# Fitting a minibinder to a Methanobrevibacter metal-binding protein

How can one small protein complement a surface that mixes acidic loops, hydrophobic side chains and exposed backbone? Charges need partners, nonpolar groups need a close fit, and buried polar atoms need hydrogen bonds. A Methanobrevibacter metal-binding protein poses this problem for a 64-residue minibinder. All structures and binding effects described here are computed, and none is measured.

Target sequence (possibly one domain): MVFMIDLDQLKKEINDLTKDYKGFEFKYIDTDSIVVEPWTRLKCQYGCPNYGKTLVCPPFTPKAEEFIGMVNSYKTAILFQISLASLEDDIGGITKVSVDIENLCAHFGYYKAFGMGAGPCMVCKSKGEECSLDACKYPNEARPSGEACGVDIHKTIENNGYDILGIDEENNSYFCYGIVLLE

Starting binder: RSSSRFSPEAKELMKEIIKAAKEGKDVYPFVEEVKEKFDDDDPAGIALRHLLSQVMGPYGWVPF

Backbone model:
Amino acid sequence: MVFMIDLDQLKKEINDLTKDYKGFEFKYIDTDSIVVEPWTRLKCQYGCPNYGKTLVCPPFTPKAEEFIGMVNSYKTAILFQISLASLEDDIGGITKVSVDIENLCAHFGYYKAFGMGAGPCMVCKSKGEECSLDACKYPNEARPSGEACGVDIHKTIENNGYDILGIDEENNSYFCYGIVLLE
Amino acid sequence: RSSSRFSPEAKELMKEIIKAAKEGKDVYPFVEEVKEKFDDDDPAGIALRHLLSQVMGPYGWVPF
């Protein structure tokens, strides 16, 4: 086994993993293009009913000033786009895709790969269970959204050439985004 | 994948929000409609609030 495959080989593996998702695409991005700002937490705390409800939402996620330092320990990330329509309108599917890509990257030698999805954690509810704030029951499946860690996703996708509205006209749906910190 | 976890009501609301956003219309009135029709932990409500947050993002965040 190779310890770490190159980025061209990894791209082939990611494309194979995701071949059945219509409208899926990704870019390797410089982590310098990821915008992290403290104001994002105000929107979670005062604008989202899921604040404090799972371990992958604020206040349990890193603060933006802490997360900046974590992002700066990387040079390259994967930014992916996928239509909600290709996930049967299941927003929890965004995070599942990010986890699958994280695991693939780790398998091919990217030992510090870390995936981020979109929306609140839906893992326990999808299994008919309640979230436990004492300890996550499914730590290999649960991942925060970038926003939960302070990422300004609109600025980040704009920095990387995506339309900031993210409308998927073909499918009467919209594009969602995930980030996998790679190396 | 052609199937959807959304009810017909949620699908229609998604289409209306997208249409309004493409036309540059104010989507803020949909915030109250989503709150009225969907519980906070309803997956369709979560997706519709996420959509509203995304299309309003250049103009501000949606407080739910």

Each candidate is compared with the baseline, the best design so far. Edited residues belong to the binder, and their contact partners to the target.

## Candidate 1

Problem: F6 rests against target D89, K22 pairs with E169, D40 contacts P49, and W61 lies on K43. Is F6R+K22R+D40Y+W61G predicted to strengthen the binder's hold?

Solution: No, predicted binding is much weaker. R22 keeps the salt bridge, but R6 moves to target E88, and binder S3, S4 and R5 lose hydrogen bonds to E88 and D89. Disturbing that acidic loop's partners may explain the loss.

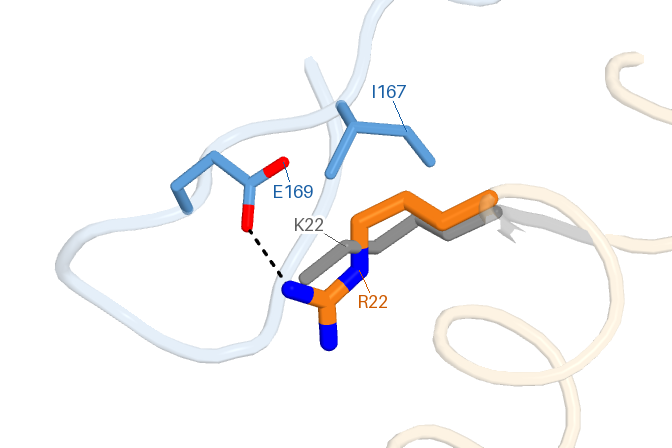
K22R beside target I167 and E169, with the old side chain gray, the new one orange and target residues blue. Each close-up shows one of several predicted models, with close polar atoms joined by dashes; a bond that most other predictions lack is treated as absent in the text.

## Candidate 2

Problem: F6 and W61, both in loops, touch target D89 and K43 respectively. Does F6M+W61P bring about stronger predicted binding?

Solution: No, it roughly matches the baseline, which stays. M6 still touches D89, while P61 has no stable partner. Neither aromatic side chain seems essential.

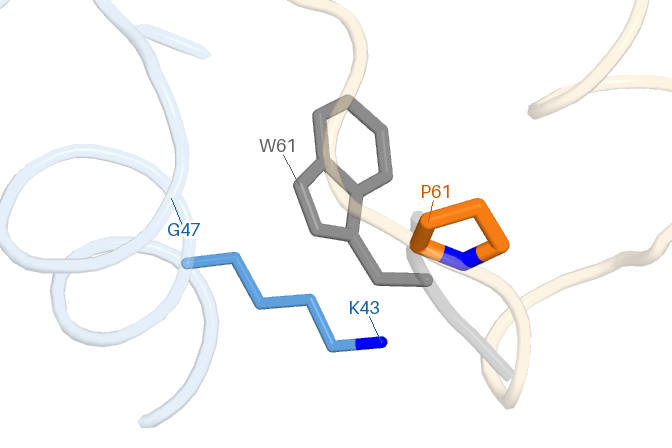
W61P with target K43 and G47.

## Candidate 3

Problem: In helix 3, H50 nestles against target I91, Y174 and C176 and hydrogen-bonds to Y174, which L51 also touches. Could H50L+L51Q cost the binder some predicted grip?

Solution: Yes, the modelled grip loosens greatly and the binder shifts. L50 keeps I91 but trades Y174 and C176 for A118 and G119. Leucine's inability to replace histidine's hydrogen bond probably contributes.

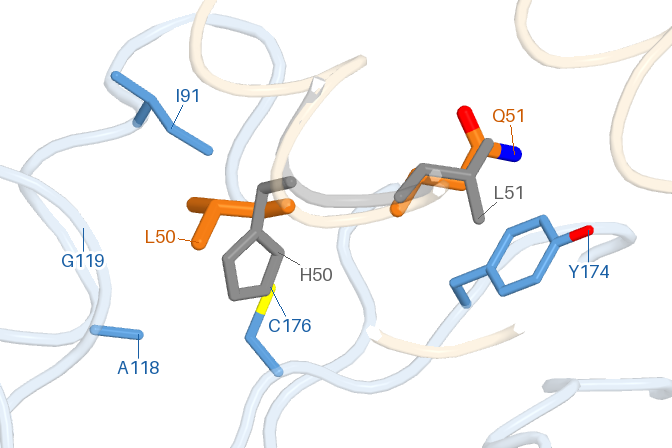
H50L+L51Q among target I91, A118, G119, Y174 and C176.

## Candidate 4

Problem: S4 hydrogen-bonds to target D89, and K11, in helix 1, forms a salt bridge with it. Does S4H+K11P gain or lose predicted affinity?

Solution: It loses a great deal in the model. Neither replacement holds a target contact, and binder S3 and R5 lose hydrogen bonds to E88. Proline removes a charge and may also distort the helix.

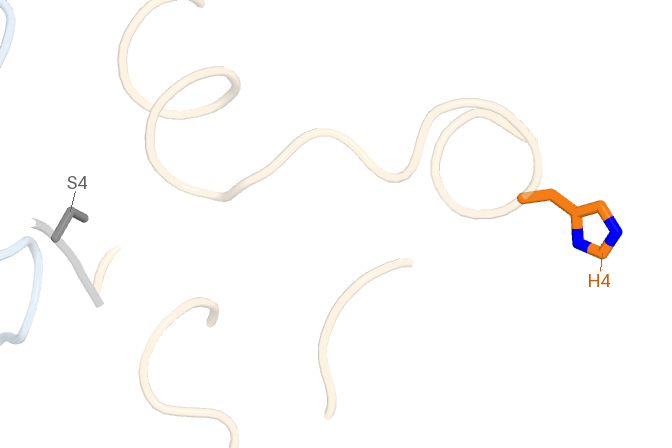
S4H, with the old binder laid onto the new pose and no target residue near enough to draw.

## Candidate 5

Problem: F6 touches target D89, M14 touches Y174, I18 meets I167 and S173, and D41 pairs with K125. Does F6Y+M14I+I18Q+D41S do anything to predicted binding?

Solution: Yes, predicted binding weakens sharply. No reliable bound arrangement emerges, so contacts cannot explain why.

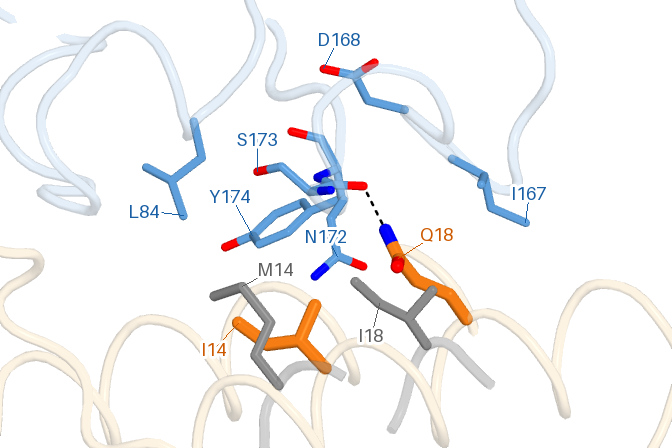
I18Q+M14I near target L84, I167, S173 and Y174.

## Candidate 6

Problem: R1 has no stable partner, K11 and K22 pair with target D89 and E169, and F64 bonds to G47 backbone to backbone. Is R1N+K11H+K22Y+F64M expected to strengthen the hold?

Solution: No, expected binding is far weaker, and the binder's placement is uncertain. Removing two lysines that face acidic residues is a plausible, unconfirmed cause.

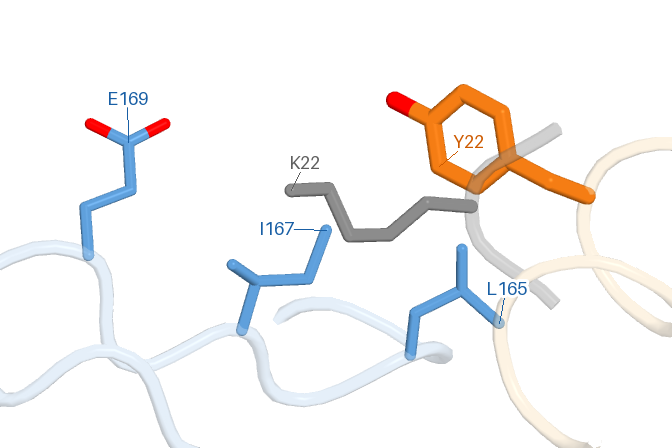
K22Y near target L165, I167 and E169.

## Candidate 7

Problem: R1 lacks a partner, K11 pairs with target D89, and both A47's backbone and H50 hydrogen-bond to Y174. Does R1K+K11R+A47R+H50F bring about stronger computed binding?

Solution: No, computed binding weakens greatly and the binder moves. R11 switches to target E88, R47 reaches I91, and F50 touches only G119. A ring alone may not substitute for histidine, though the other edits cloud that inference.

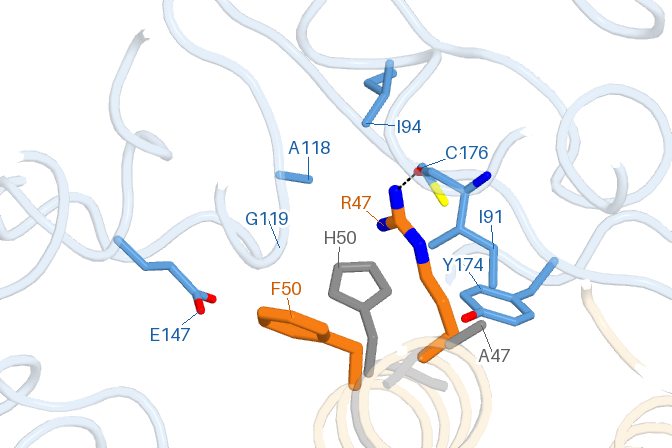
A47R+H50F near target I91, G119, Y174 and C176.

## Candidate 8

Problem: F6 contacts target D89, D41 pairs with K125, A47's backbone bonds to Y174, and G57 grazes H154. Could F6W+D41T+A47L+G57S cost some predicted grip?

Solution: Yes, the predicted grip loosens greatly. L47 reaches target L84, D89, I91 and Y174, and S57 bonds to K43, but binder S3, S4 and R5 lose hydrogen bonds to the acidic loop. The added bulk may displace them.

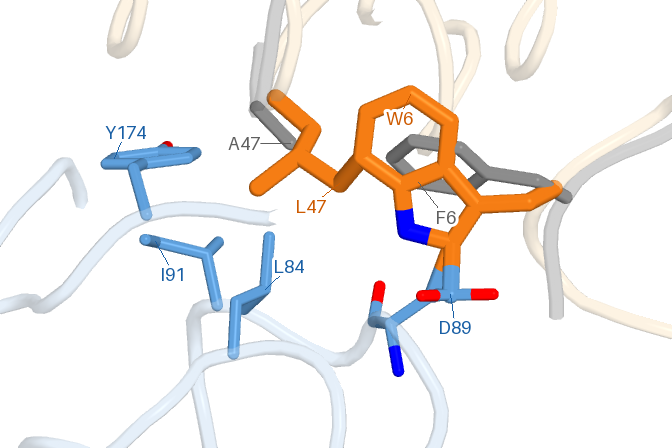
A47L+F6W with target L84, D89, I91 and Y174.

## Candidate 9

Problem: K15 grazes target N172, D40 contacts P49, P43 touches M122, and P63 brushes Y46 and G47. Does K15S+D40H+P43Y+P63R gain or lose predicted affinity?

Solution: It gains predicted affinity and becomes the baseline, carrying all four edits forward. S15 hydrogen-bonds to N172, H40 stays on P49, and Y43 spreads across D90, M122 and K125, although binder D41 loses its salt bridge. Tyrosine's broad face may suit the long methionine and lysine side chains, but no edit is tested alone.

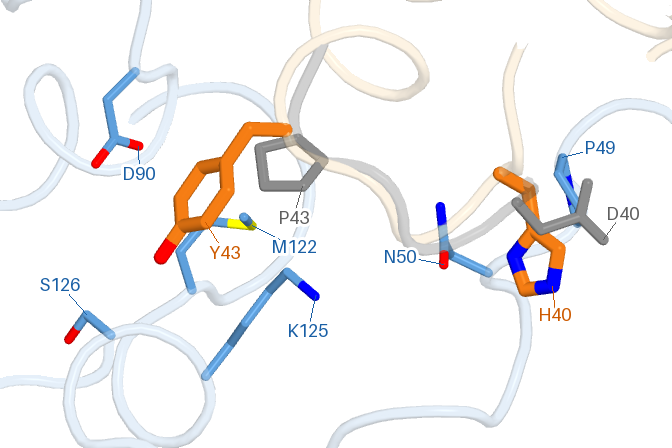
P43Y+D40H with target P49, N50, D90, M122 and K125.

## Candidate 10

Problem: F6 lies against target D89, while I46, in helix 3, contacts I91, P120 and M122. Does F6L+I46V do anything to predicted binding?

Solution: Yes, it strengthens predicted binding, and both edits join the baseline. The smaller side chains keep the same partners. Binder H40 gains a backbone hydrogen bond to target N50, and binder L51 takes over A47's bond to Y174. Less bulk may let the surfaces settle together.

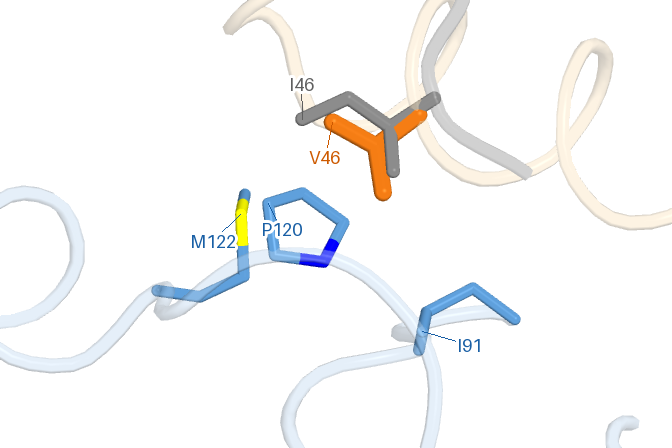
I46V against target I91, P120 and M122.

## Candidate 11

Problem: S2 grazes target A85, L6 touches D89, I18 meets I167 and S173, and D41 has a backbone hydrogen bond with K125. Is S2Q+L6Y+I18S+D41Y predicted to strengthen the hold?

Solution: No, predicted binding is much weaker. Y41 adds contacts with target P120 and M122, but S18 loses I167 and S173, Y6 moves to E88, and binder S3 and R5 lose their bonds to E88. Those losses apparently outweigh the additions.

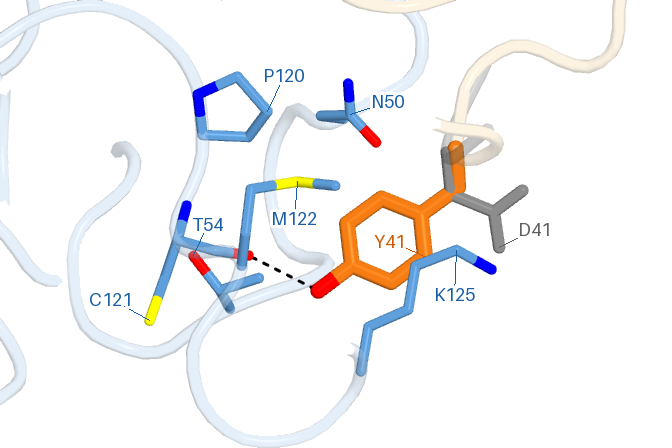
D41Y near target P120, C121, M122 and K125.

## Candidate 12

Problem: S3 hydrogen-bonds to target E88, and H50 sits against I91, Y174 and C176. Does S3N+H50L bring about stronger modelled binding?

Solution: No, modelled binding weakens. N3 has no lasting partner, and L50 touches only A118. Losing histidine's fit and hydrogen bond again looks costly, though S3N may share the responsibility.

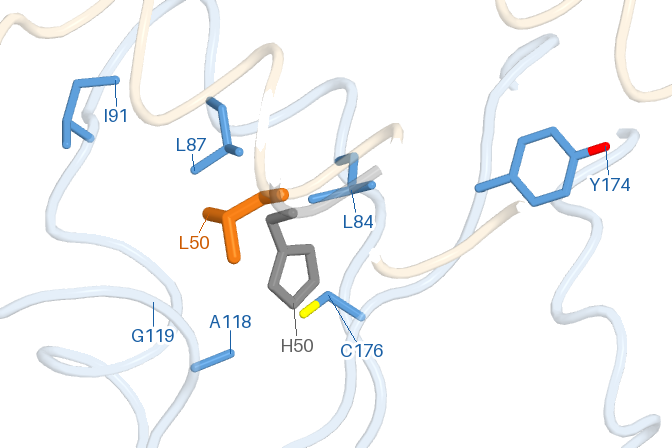
H50L near target I91, A118, Y174 and C176.

## Candidate 13

Problem: R5 forms a salt bridge with target D90, L6 touches D89, H40 contacts P49 and N50, and V46 meets I91, P120 and M122. Could R5F+L6M+H40D+V46I cost some predicted grip?

Solution: Yes, the predicted grip loosens. F5 reaches target L87 and I91 but cannot pair with D90, and D40 lacks the N50 bond. The lost charge may matter, as may undoing two earlier edits.

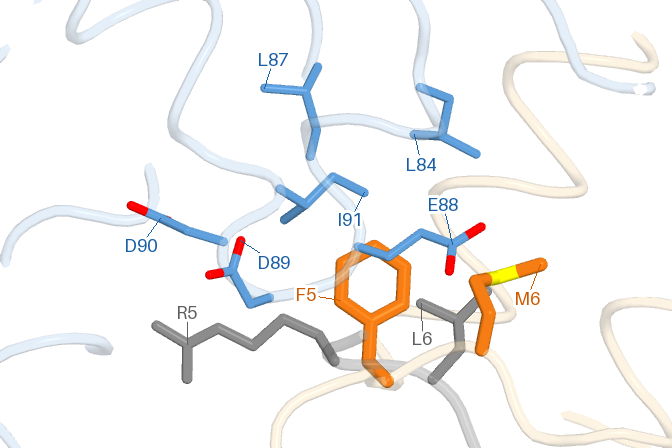
R5F+L6M beside target L87, E88, D89, D90 and I91.

## Candidate 14

Problem: R5 engages target E88 and D90, K11 pairs with D89, L51 contacts Y174, and G57 grazes H154. Does R5K+K11P+L51I+G57A gain or lose predicted affinity?

Solution: Predicted affinity falls steeply. I51 still touches Y174 and A57 meets H154 and I164, but K5 and P11 have no stable partners. Positive charge at position 5 seems insufficient, at least with proline in helix 1.

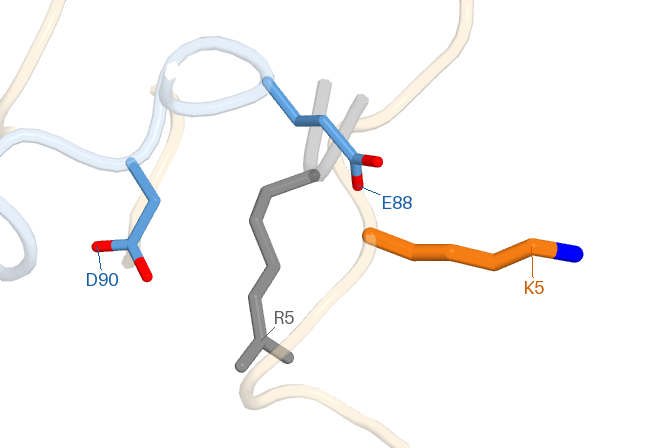
R5K with target E88 and D90.

## Candidate 15

Problem: S3 bonds to target E88, D42 brushes M122 and K125, Y43 covers those two and D90, and L51 contacts Y174. Does S3A+D42F+Y43E+L51N do anything to predicted binding?

Solution: Yes, it weakens predicted binding greatly. The binder shifts, and no replacement keeps a steady contact. Polar residues at 43 and 51 probably sacrifice useful packing, and E43 may be repelled by target D90.

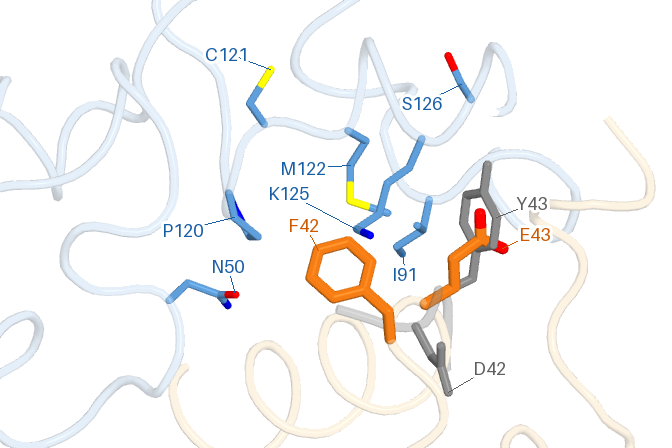
Y43E+D42F near target P120, M122 and K125.

## Candidate 16

Problem: I18 touches target I167 and S173, while Q54, in helix 3, lies on Y174 and hydrogen-bonds to H154 and F175's backbone. Is I18F+Q54M expected to strengthen the hold?

Solution: No, expected binding is weaker. F18 trades I167 for N172 and Y174, and M54 keeps only its backbone bond to H154. Methionine lacks glutamine's amide, so the lost F175 bond is a likely contributor.

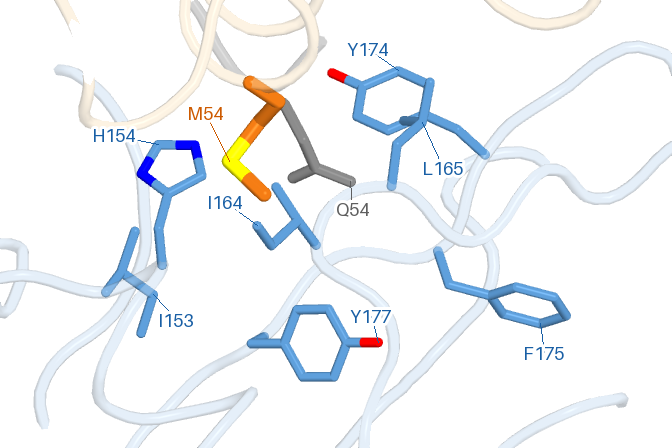
Q54M near target H154, Y174 and F175.

## What the predictions favor

The best design is candidate 10, carrying F6L+K15S+D40H+P43Y+I46V+P63R. It is predicted to bind far better than the start, through a confidently modelled interface.

Final binder: RSSSRLSPEAKELMSEIIKAAKEGKDVYPFVEEVKEKFDHDDYAGVALRHLLSQVMGPYGWVRF

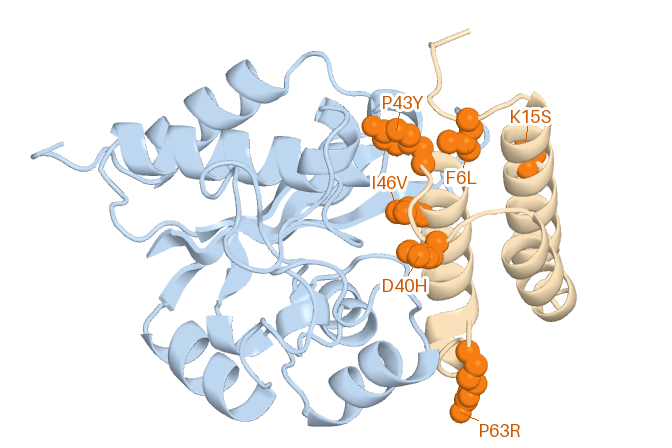
The final complex, with the target pale blue, the binder pale orange and side chains that differ from the start as orange spheres.

Because edits always come in groups, individual preferences remain inferences. At the target's acidic E88–D90 loop, the predictions favor hydrogen bonds from binder S3 and S4, salt bridges from R5 and K11, and a moderate hydrophobic residue such as leucine at 6. Around target Y174, they favor binder H50 and Q54, which combine packing with hydrogen bonding, alongside nonpolar L51.

Near target M122, the favored combination is a broad aromatic at binder 43 and a compact hydrophobic residue at 46, with H40 on nearby target P49. Helix 1 offers small, polar S15 to target N172, hydrophobic I18 to I167, and positive K22 to E169.

The predictions argue against proline at binder 11, purely nonpolar replacements at 50 or 54, and extra bulk that adds contacts while disrupting the hydrogen bonds to the target's acidic loop.